Edits to a nanobody designed against a DUF4160 domain-containing protein

Target, a DUF4160 domain-containing protein from Cytophagales: MPTVALLDGIKIEIFFRDHVPPHIHATSAEHEVLIVIEDGSIYEGSLPRKQLRIAVEYVQNNRTKLLDIWEKYNQK

Starting nanobody, numbered sequentially along the chain: QVQLQESGGGLVQAGESLRLSCAASGGVESIDRLGWFRQAPGKEREFVASIIISIGFTYAMDFVKGRFTISRDNSKNTLYLQMNSLKPEDTAVYYCAAQTRDSPPGLRSRFQYWGQGTQVTVSS

Backbone model:
């Protein structure tokens, strides 16, 4: 299941066979952002400021867990 | 075009502190994120910490937790890295890097501009 967290209306997902670098998708209503797990960079997209802070803070606080999930979902 | 210049590196004893500075100029209004990386001899360059300009959020690696603090002086477009309780393992060239909103993607597409680096050496 790609959903790894639901935070105050923000859905955090890691998809199977997704492109590198390892990233999460954070979705809130019609907005979507891709955040690089290792350094918190915004790869693509956007969220409103409050939702963006929640998403990047989640990624920072869960980096090891998210990288483990990424590796599991993107093994050969 | 964004230009970055680091300063503040040097030789210190284990347990001491240093403050690194990075002056940003040229197209600074397009910068979305400023960050620090480091590269020790024989190792790959690694991410240390960054600040997302629009929301003031700091994103940092666990290995620097509680010891390094990233901050920014908005009036001078200057990024700082306060390094406390330094260890010999912190010895590296420290690089300032900038991510701009409009740069195309690539292996390091999110940090497209780099300074020349400043050497930090921590002796035991």
């Amino acid at each position: 299941m790609p959903t790894v967290a639901l935070l105050d209306g923000i859905k955090i997902e890691i998809f199977f066979r997704d492109h590198v670098p390892p990233h999460i998708h954070a979705t809130s209503a019609e907005h979507e952002v891709l955040i690089v797990i290792e350094d918190g960079s915004i790869y693509e997209g956007s969220l409103p400021r409050k939702q963006l802070r929640i998403a990047v803070e989640y990624v920072q606080n869960n980096r090891t867990k998210l990288l483990d999930i990424w590796e599991k979902y993107n093994q050969k | 075009q964004v230009q970055l210049q680091e300063s503040g590196g040097g030789l210190v004893q284990a347990g001491e502190s240093l403050r690194l500075s990075c002056a940003a100029s040229g197209g600074v209004e397009s910068i979305d994120r400023l960050g620090w990386f480091r590269q020790a001899p024989g190792k790959e360059r690694e991410f240390v910490a960054s600040i997302i300009i629009s929301i003031g959020f700091t994103y940092a690696m666990d290995f620097v937790k509680g010891r390094f603090t990233i901050s920014r002086d908005n009036s001078k477009n200057t990024l700082y890295l306060q390094m406390n309780s330094l260890k010999p393992e912190d010895t590296a060239v420290y690089y300032c890097a900038a991510q701009t909103r409009d740069s195309p993607p690539g292996l390091r597409s999110r940090f497209q501009y780099w300074g020349q680096g400043t050497q930090v050496t921590v002796s035991s």

All complexes were modeled, and the binding outcomes were predicted from them rather than measured.

1. Y59V replaced a CDR2 tyrosine that hydrogen-bonded to target R63 and the I37 backbone and lay against target D39, G40, V59, Q60 and R63. By the model, the mutant was less likely to bind than the starting design, which remained the incumbent. Its placement was uncertain. Valine lacks the hydroxyl and probably could not span the surface that the ring had covered.

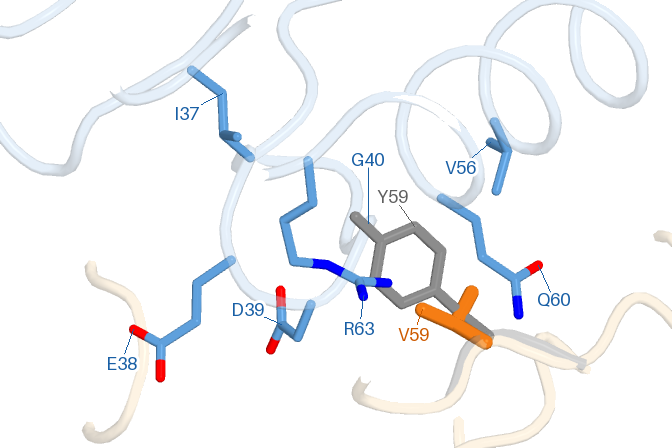
Binder edit Y59V, with the old side chain in gray, the new one in orange, and target residues including I37, D39, Q60 and R63 in blue. In every panel, a dashed line is a polar contact in that particular model; the description keeps to bonds found in a majority of the models.

2. D32S, Y59S, R110K and F111H were made together. Besides Y59, they replaced CDR3's R110, which lay along target S41 to Y43 and hydrogen-bonded to the I42 and Y43 backbones. Binder F111 grazed target D39 and S41, while D32 in CDR1 had no consistent partner. The model rated binding far less likely and settled on no arrangement. Losing both the tyrosine ring and the guanidinium group may have contributed, but the effects could not be separated.

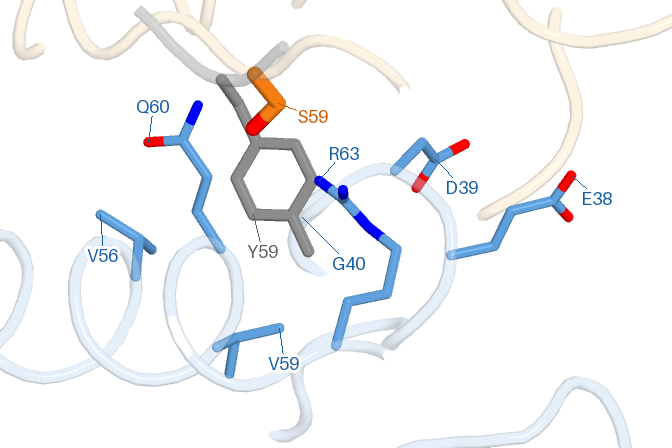
The Y59S edit near target D39, G40, Q60 and R63.

3. The next mutant combined D32L, R33D, T58M and Y59T. In CDR1, R33 had rested on target G40 and S41 and hydrogen-bonded to the G40 backbone, whereas T58, beside the tyrosine, only brushed target Q60. Binding was predicted to be less likely, and the new contacts were unresolved. Removal of the tyrosine or an aspartate near target D39 could have been responsible.

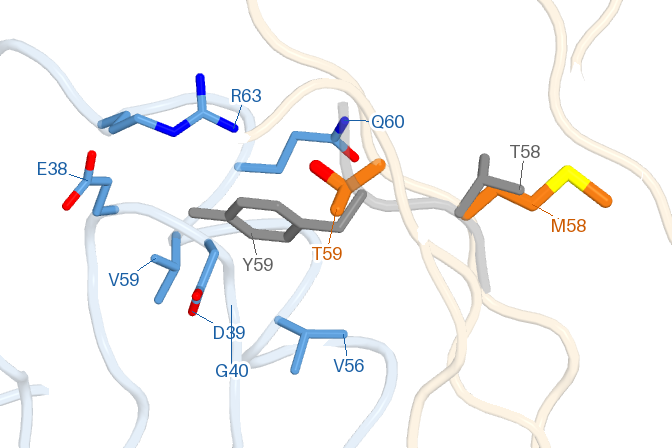
Y59T and T58M, superimposed on the earlier design's pose, with target D39, Q60 and R63.

4. Y59S alone altered the residue bridging the target's I37 to G40 loop and the helical surface around Q60. The mutant was far less likely to bind, by the model, and had no reliable placement. This edit was thus sufficient for a large loss without the others in mutant 2. Serine keeps a hydroxyl, but presumably holds it too close to the backbone to stand in for tyrosine.

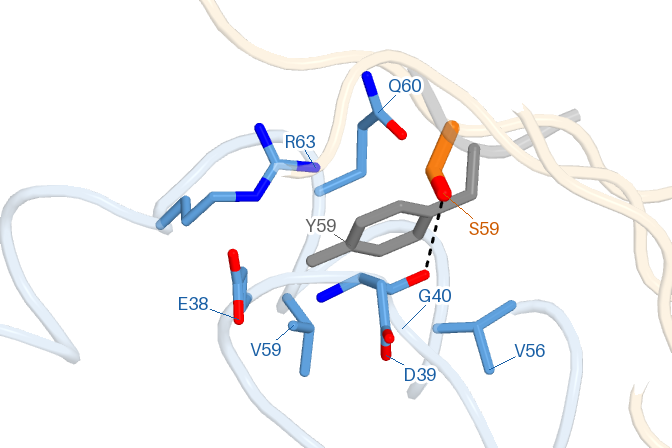
Y59S with target E38, D39, G40, V59 and R63.

5. Q99I exchanged a CDR3 glutamine that hydrogen-bonded to the backbone of target I42. The predicted likelihood of binding hardly changed, and the incumbent stayed. Binder I99 found no lasting partner, and target V56 now met binder I55 instead of I52. Hydrogen bonds from binder A60 to target R63 and from binder R110 to target I42 also disappeared. The glutamine's bond appeared dispensable.

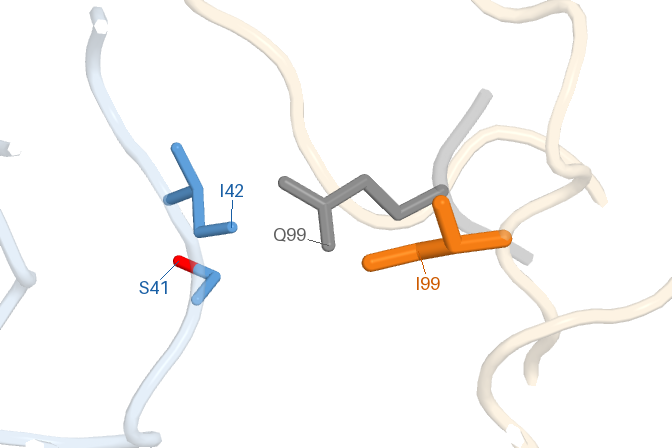
Q99I beside target S41 and I42.

6. R33A truncated the arginine that contacted target G40 and S41. The model found this mutant about as likely to bind, and it was not retained. The nanobody docked differently, with A33 against target L6, so the result said little about alanine in the original interface.

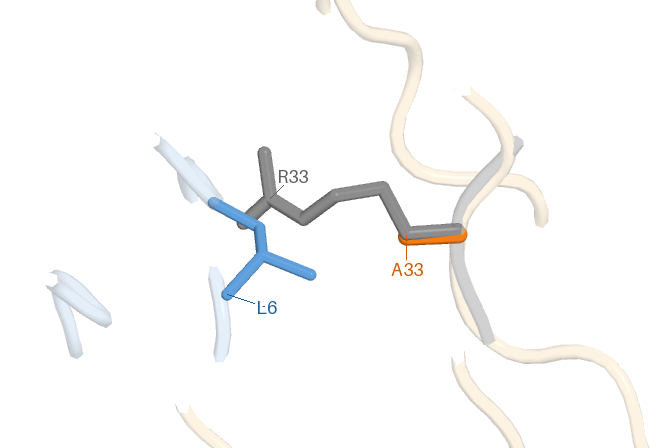
R33A and target L6, with the old binder superimposed on the new pose.

7. R33K put a different positive side chain in place of the arginine that bonded to the target G40 backbone. Binding became less likely in the model, which gave no dependable complex. Positive charge alone was apparently not what this position contributed.

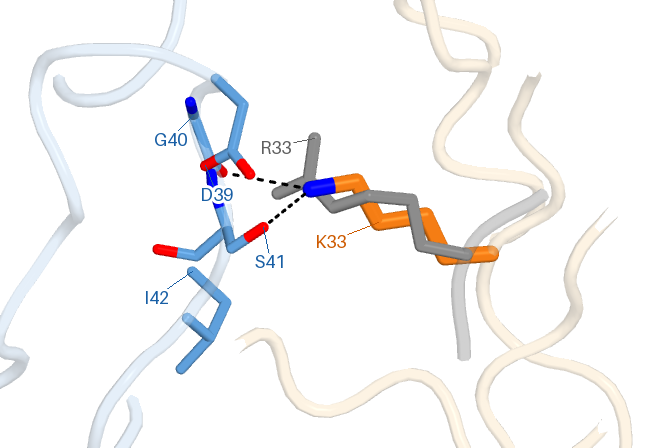
R33K beside target D39, G40, S41 and I42.

8. R33Q substituted a neutral amide at the same position by target G40 and S41. By the model, this mutant was more likely to bind, and it became the incumbent. Q33 still touched target S41 but hydrogen-bonded to the target D39 backbone, while binder R110 lost its packing against target I42. Glutamine can both donate and accept hydrogen bonds, and may have suited this loop better than the longer cations or alanine.

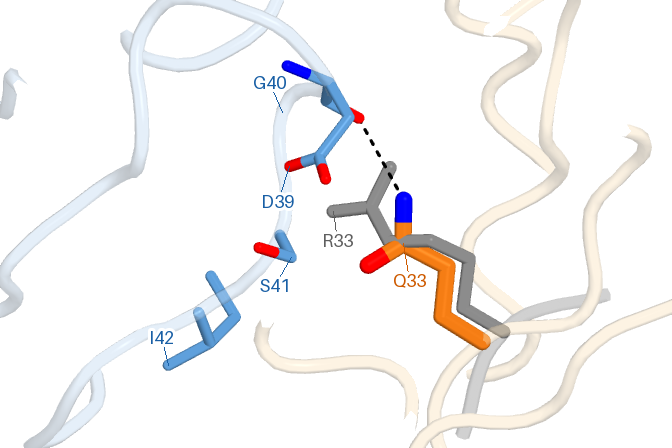
R33Q with target residues D39 through I42.

9. F57L, G106R, R110T and F111N were introduced together. F57 in CDR2 had covered target helix residues R53, V56, E57 and Q60. In CDR3, G106 skimmed target Y43, F111 met target D39, and R110 contacted target V36, S41, Y43 and the I42 backbone. The model judged the mutant far less likely to bind and could not place it with confidence. Helix and loop contacts may have suffered at once, although no edit was isolated.

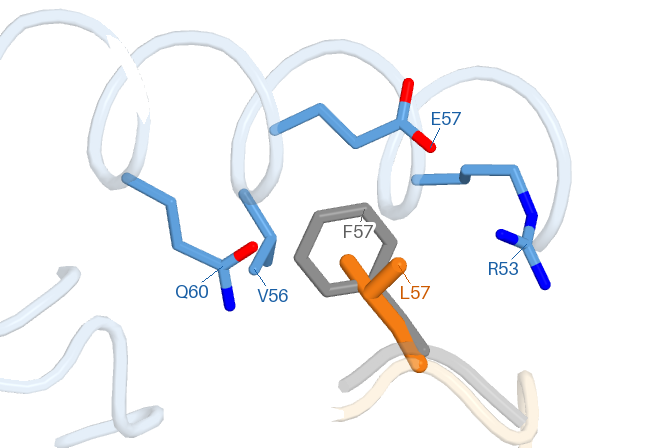
F57L with target R53, V56, E57 and Q60.

10. I52V removed one carbon from a CDR2 side chain resting against target V56. This lowered the predicted likelihood of binding. Binder V52 only grazed target G40, and binder Y59 took up contact with target V56. Isoleucine's extra reach probably helped fill this hydrophobic part of the interface.

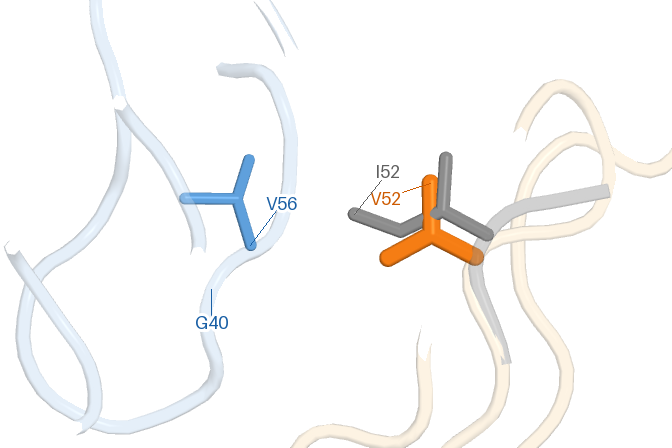
I52V with target G40 and V56.

11. I55T changed a CDR2 isoleucine that nestled against target R49, L52 and R53 and hydrogen-bonded to R53 through its own backbone. Binding was far less likely, by the model, and no clear pose emerged. The smaller, polar threonine was probably a poor match for leucine and the aliphatic stems of the arginines.

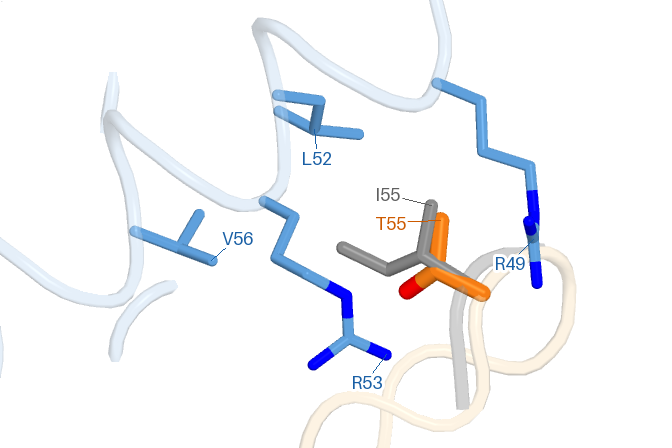
I55T, overlaid on the earlier design's pose, with target R49, L52, R53 and V56.

12. Another mutant carried S50N, I55V, F57L and G106L. Binder I55 and F57 had lined the target helix, while binder S50 and G106 made glancing contact with target D39 and Y43, respectively. The modeled likelihood of binding fell sharply, and the interface was left undefined. Shrinking both helix-facing residues was a plausible cause, as was crowding at the two enlarged positions.

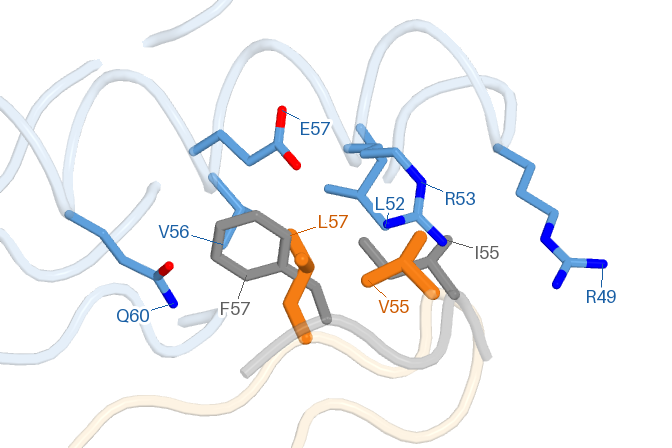
F57L and I55V with target R49, L52, R53, V56, E57 and Q60.

13. G106S added a small polar side chain where CDR3 lightly touched target Y43. The model favored this mutant as more likely to bind, and it replaced the incumbent. S106 also made only marginal contact with target Y43, so the contacts did not explain the gain. Serine may have restrained the loop relative to glycine.

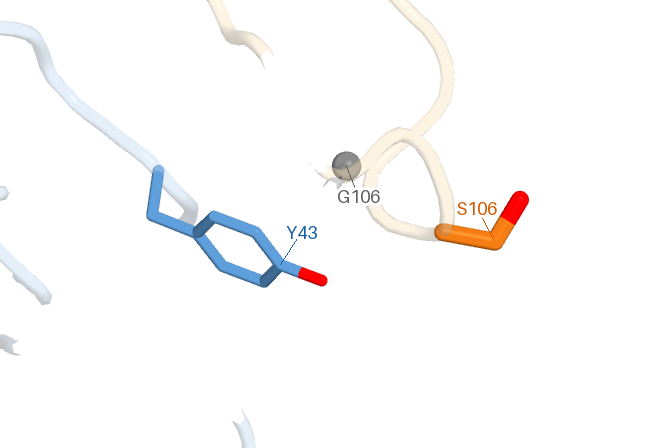
G106S and target Y43, with the old binder overlaid on the new pose.

14. S54P, F57Y, Y59I and R110G came as a set. Binder S54 had brushed target R49 and L52, F57 lay on the target helix, Y59 bridged helix and loop, and R110 bonded to the target I42 and Y43 backbones. The mutant was predicted to be far less likely to bind. No trustworthy pose was obtained, but the Y59 and R110 side-chain hydrogen bonds were no longer possible, and proline might also have distorted CDR2.

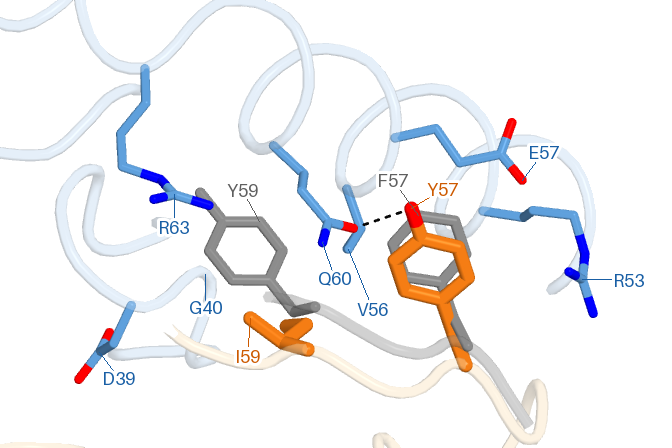
Y59I and F57Y with target D39, G40, R53, V56, Q60 and R63.

15. I55L swapped the isoleucine on target R49, L52 and R53 for its isomer. By the model, binding was far less likely, with the nanobody's position in doubt. Since size and hydrophobicity were preserved, branching seemed to matter. Together with I55T, this suggested a need for both the shape and the nonpolar character of isoleucine.

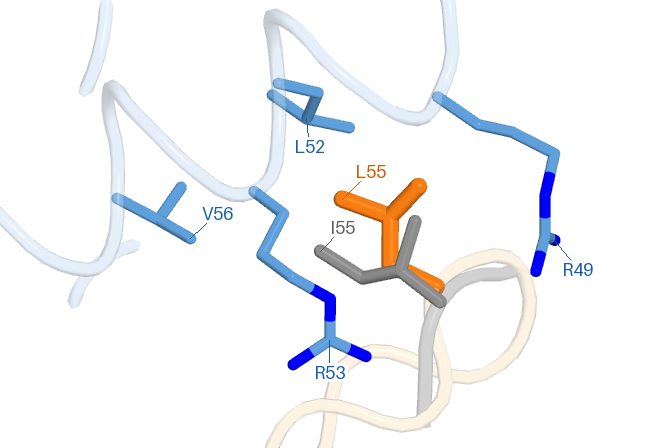
I55L, superimposed on the earlier design's pose, with target R49, L52, R53 and V56.

16. Y59K replaced the tyrosine that bonded to the target I37 backbone and sat among target D39, G40, V59, Q60 and R63. The model considered the mutant far less likely to bind and yielded no firm contacts. Lysine has length but no flat ring, and its charge may have been unwelcome near target R63.

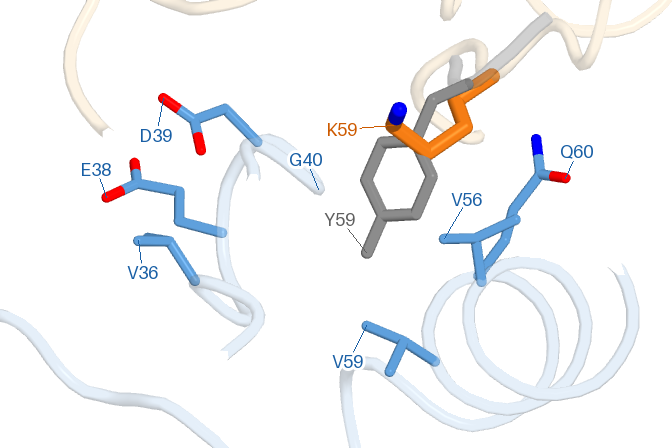
Y59K with target E38, D39, G40, V59 and Q60.

17. G56D placed an acid at a CDR2 glycine that just reached target R53. The predicted likelihood of binding rose, and the mutant became the incumbent. D56 still only grazed R53, leaving the gain unexplained by direct contacts. Longer-range attraction to the target's arginines or a less flexible CDR2 could have contributed.

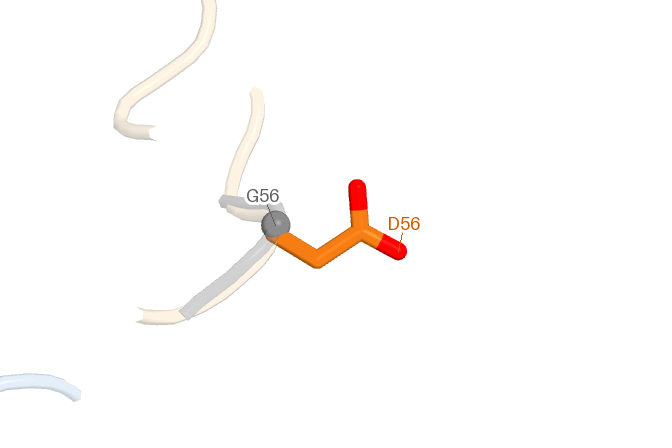
G56D, with no target residue near enough to be drawn.

18. F57L, Q99I, P105R and F111W were combined. F57 had covered target R53, V56, E57 and Q60, Q99 bonded to the target I42 backbone, P105 skimmed target Y43, and F111 rested on target D39. This mutant was more likely to bind, by the model, and took over as incumbent. L57 kept the helix contacts except Q60, and I99 brushed target S41. R105 lay against target Y43 and hydrogen-bonded to its backbone, while W111 met target D39 and S41 and hydrogen-bonded to D39. Binder Q33 moved its bond from the target D39 backbone to that of I42, binder I52 gained contact with target I42, and the binder T58 backbone bonded to target Q60. The new donors in CDR3 plausibly helped, although no single edit could be credited.

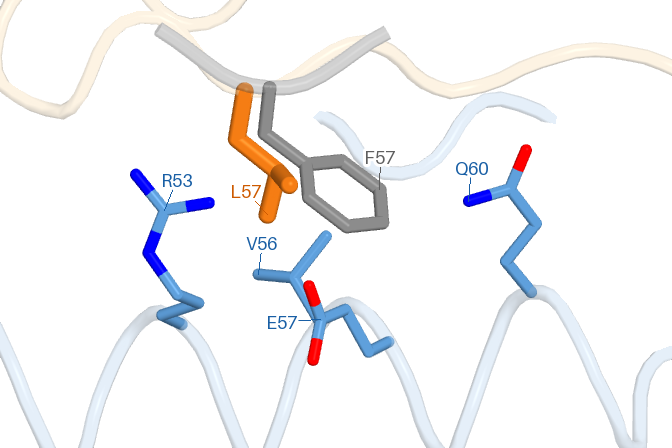
The F57L edit beside target R53, V56, E57 and Q60.

19. L107S replaced a CDR3 leucine lying against target V20. The model left the likelihood of binding essentially unchanged, and the incumbent was kept. S107 made only faint contact with target V20 and P21, suggesting that the leucine's packing contributed little.

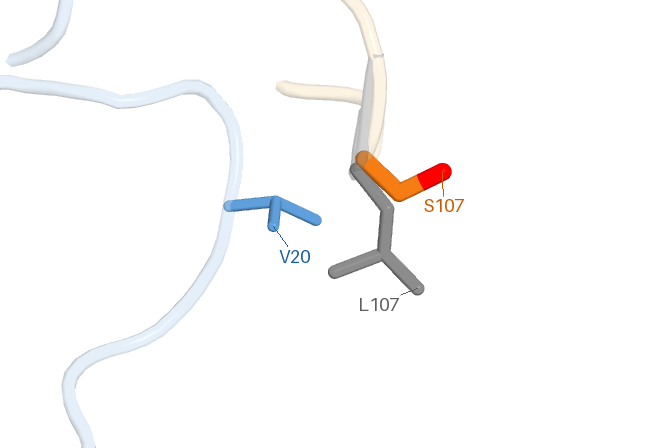
L107S beside target V20.

The best design was mutant 18, which carried R33Q, G56D, F57L, Q99I, P105R, G106S and F111W. By the model, it was far more likely to bind than the starting nanobody, and its interface was confidently predicted.

Final sequence: QVQLQESGGGLVQAGESLRLSCAASGGVESIDQLGWFRQAPGKEREFVASIIISIDLTYAMDFVKGRFTISRDNSKNTLYLQMNSLKPEDTAVYYCAAITRDSPRSLRSRWQYWGQGTQVTVSS

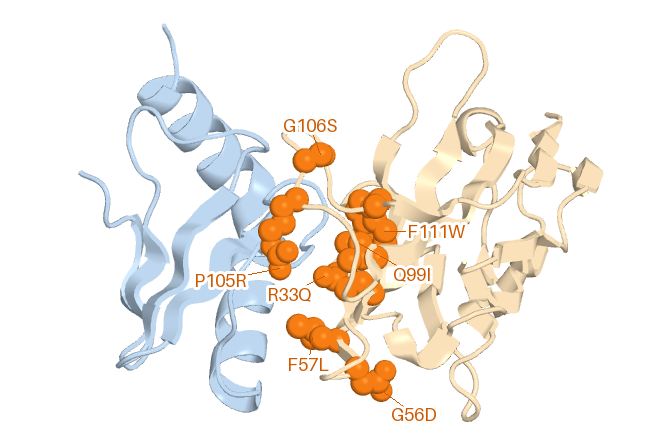
The final complex, with the target in pale blue, the binder in pale orange, and side chains that differ from the start as orange spheres.

Overall, the predictions favored a binder that laid closely fitting hydrophobic CDR2 side chains on the target's helical surface from R49 to R63. They preferred tyrosine at binder position 59, with its ring between helix and loop and a hydrogen bond to the target I37 backbone, and isoleucine at positions 52 and 55. Position 57 accommodated phenylalanine or, alongside the final CDR3 edits, leucine.

Along the target's D39 to Y43 loop, the predictions favored hydrogen-bonding side chains, directed mostly at the backbone: glutamine at binder position 33, arginine at 105 and 110, and tryptophan at 111, although the last three positions were edited only in combinations. Aspartate at binder position 56 and serine at 106 were preferred to glycine for reasons the contacts did not reveal, while positions 99 and 107 tolerated the edits tried. The changes to avoid, by the model, were small or charged replacements for Y59, threonine or even leucine at 55, valine at 52 and lysine at 33.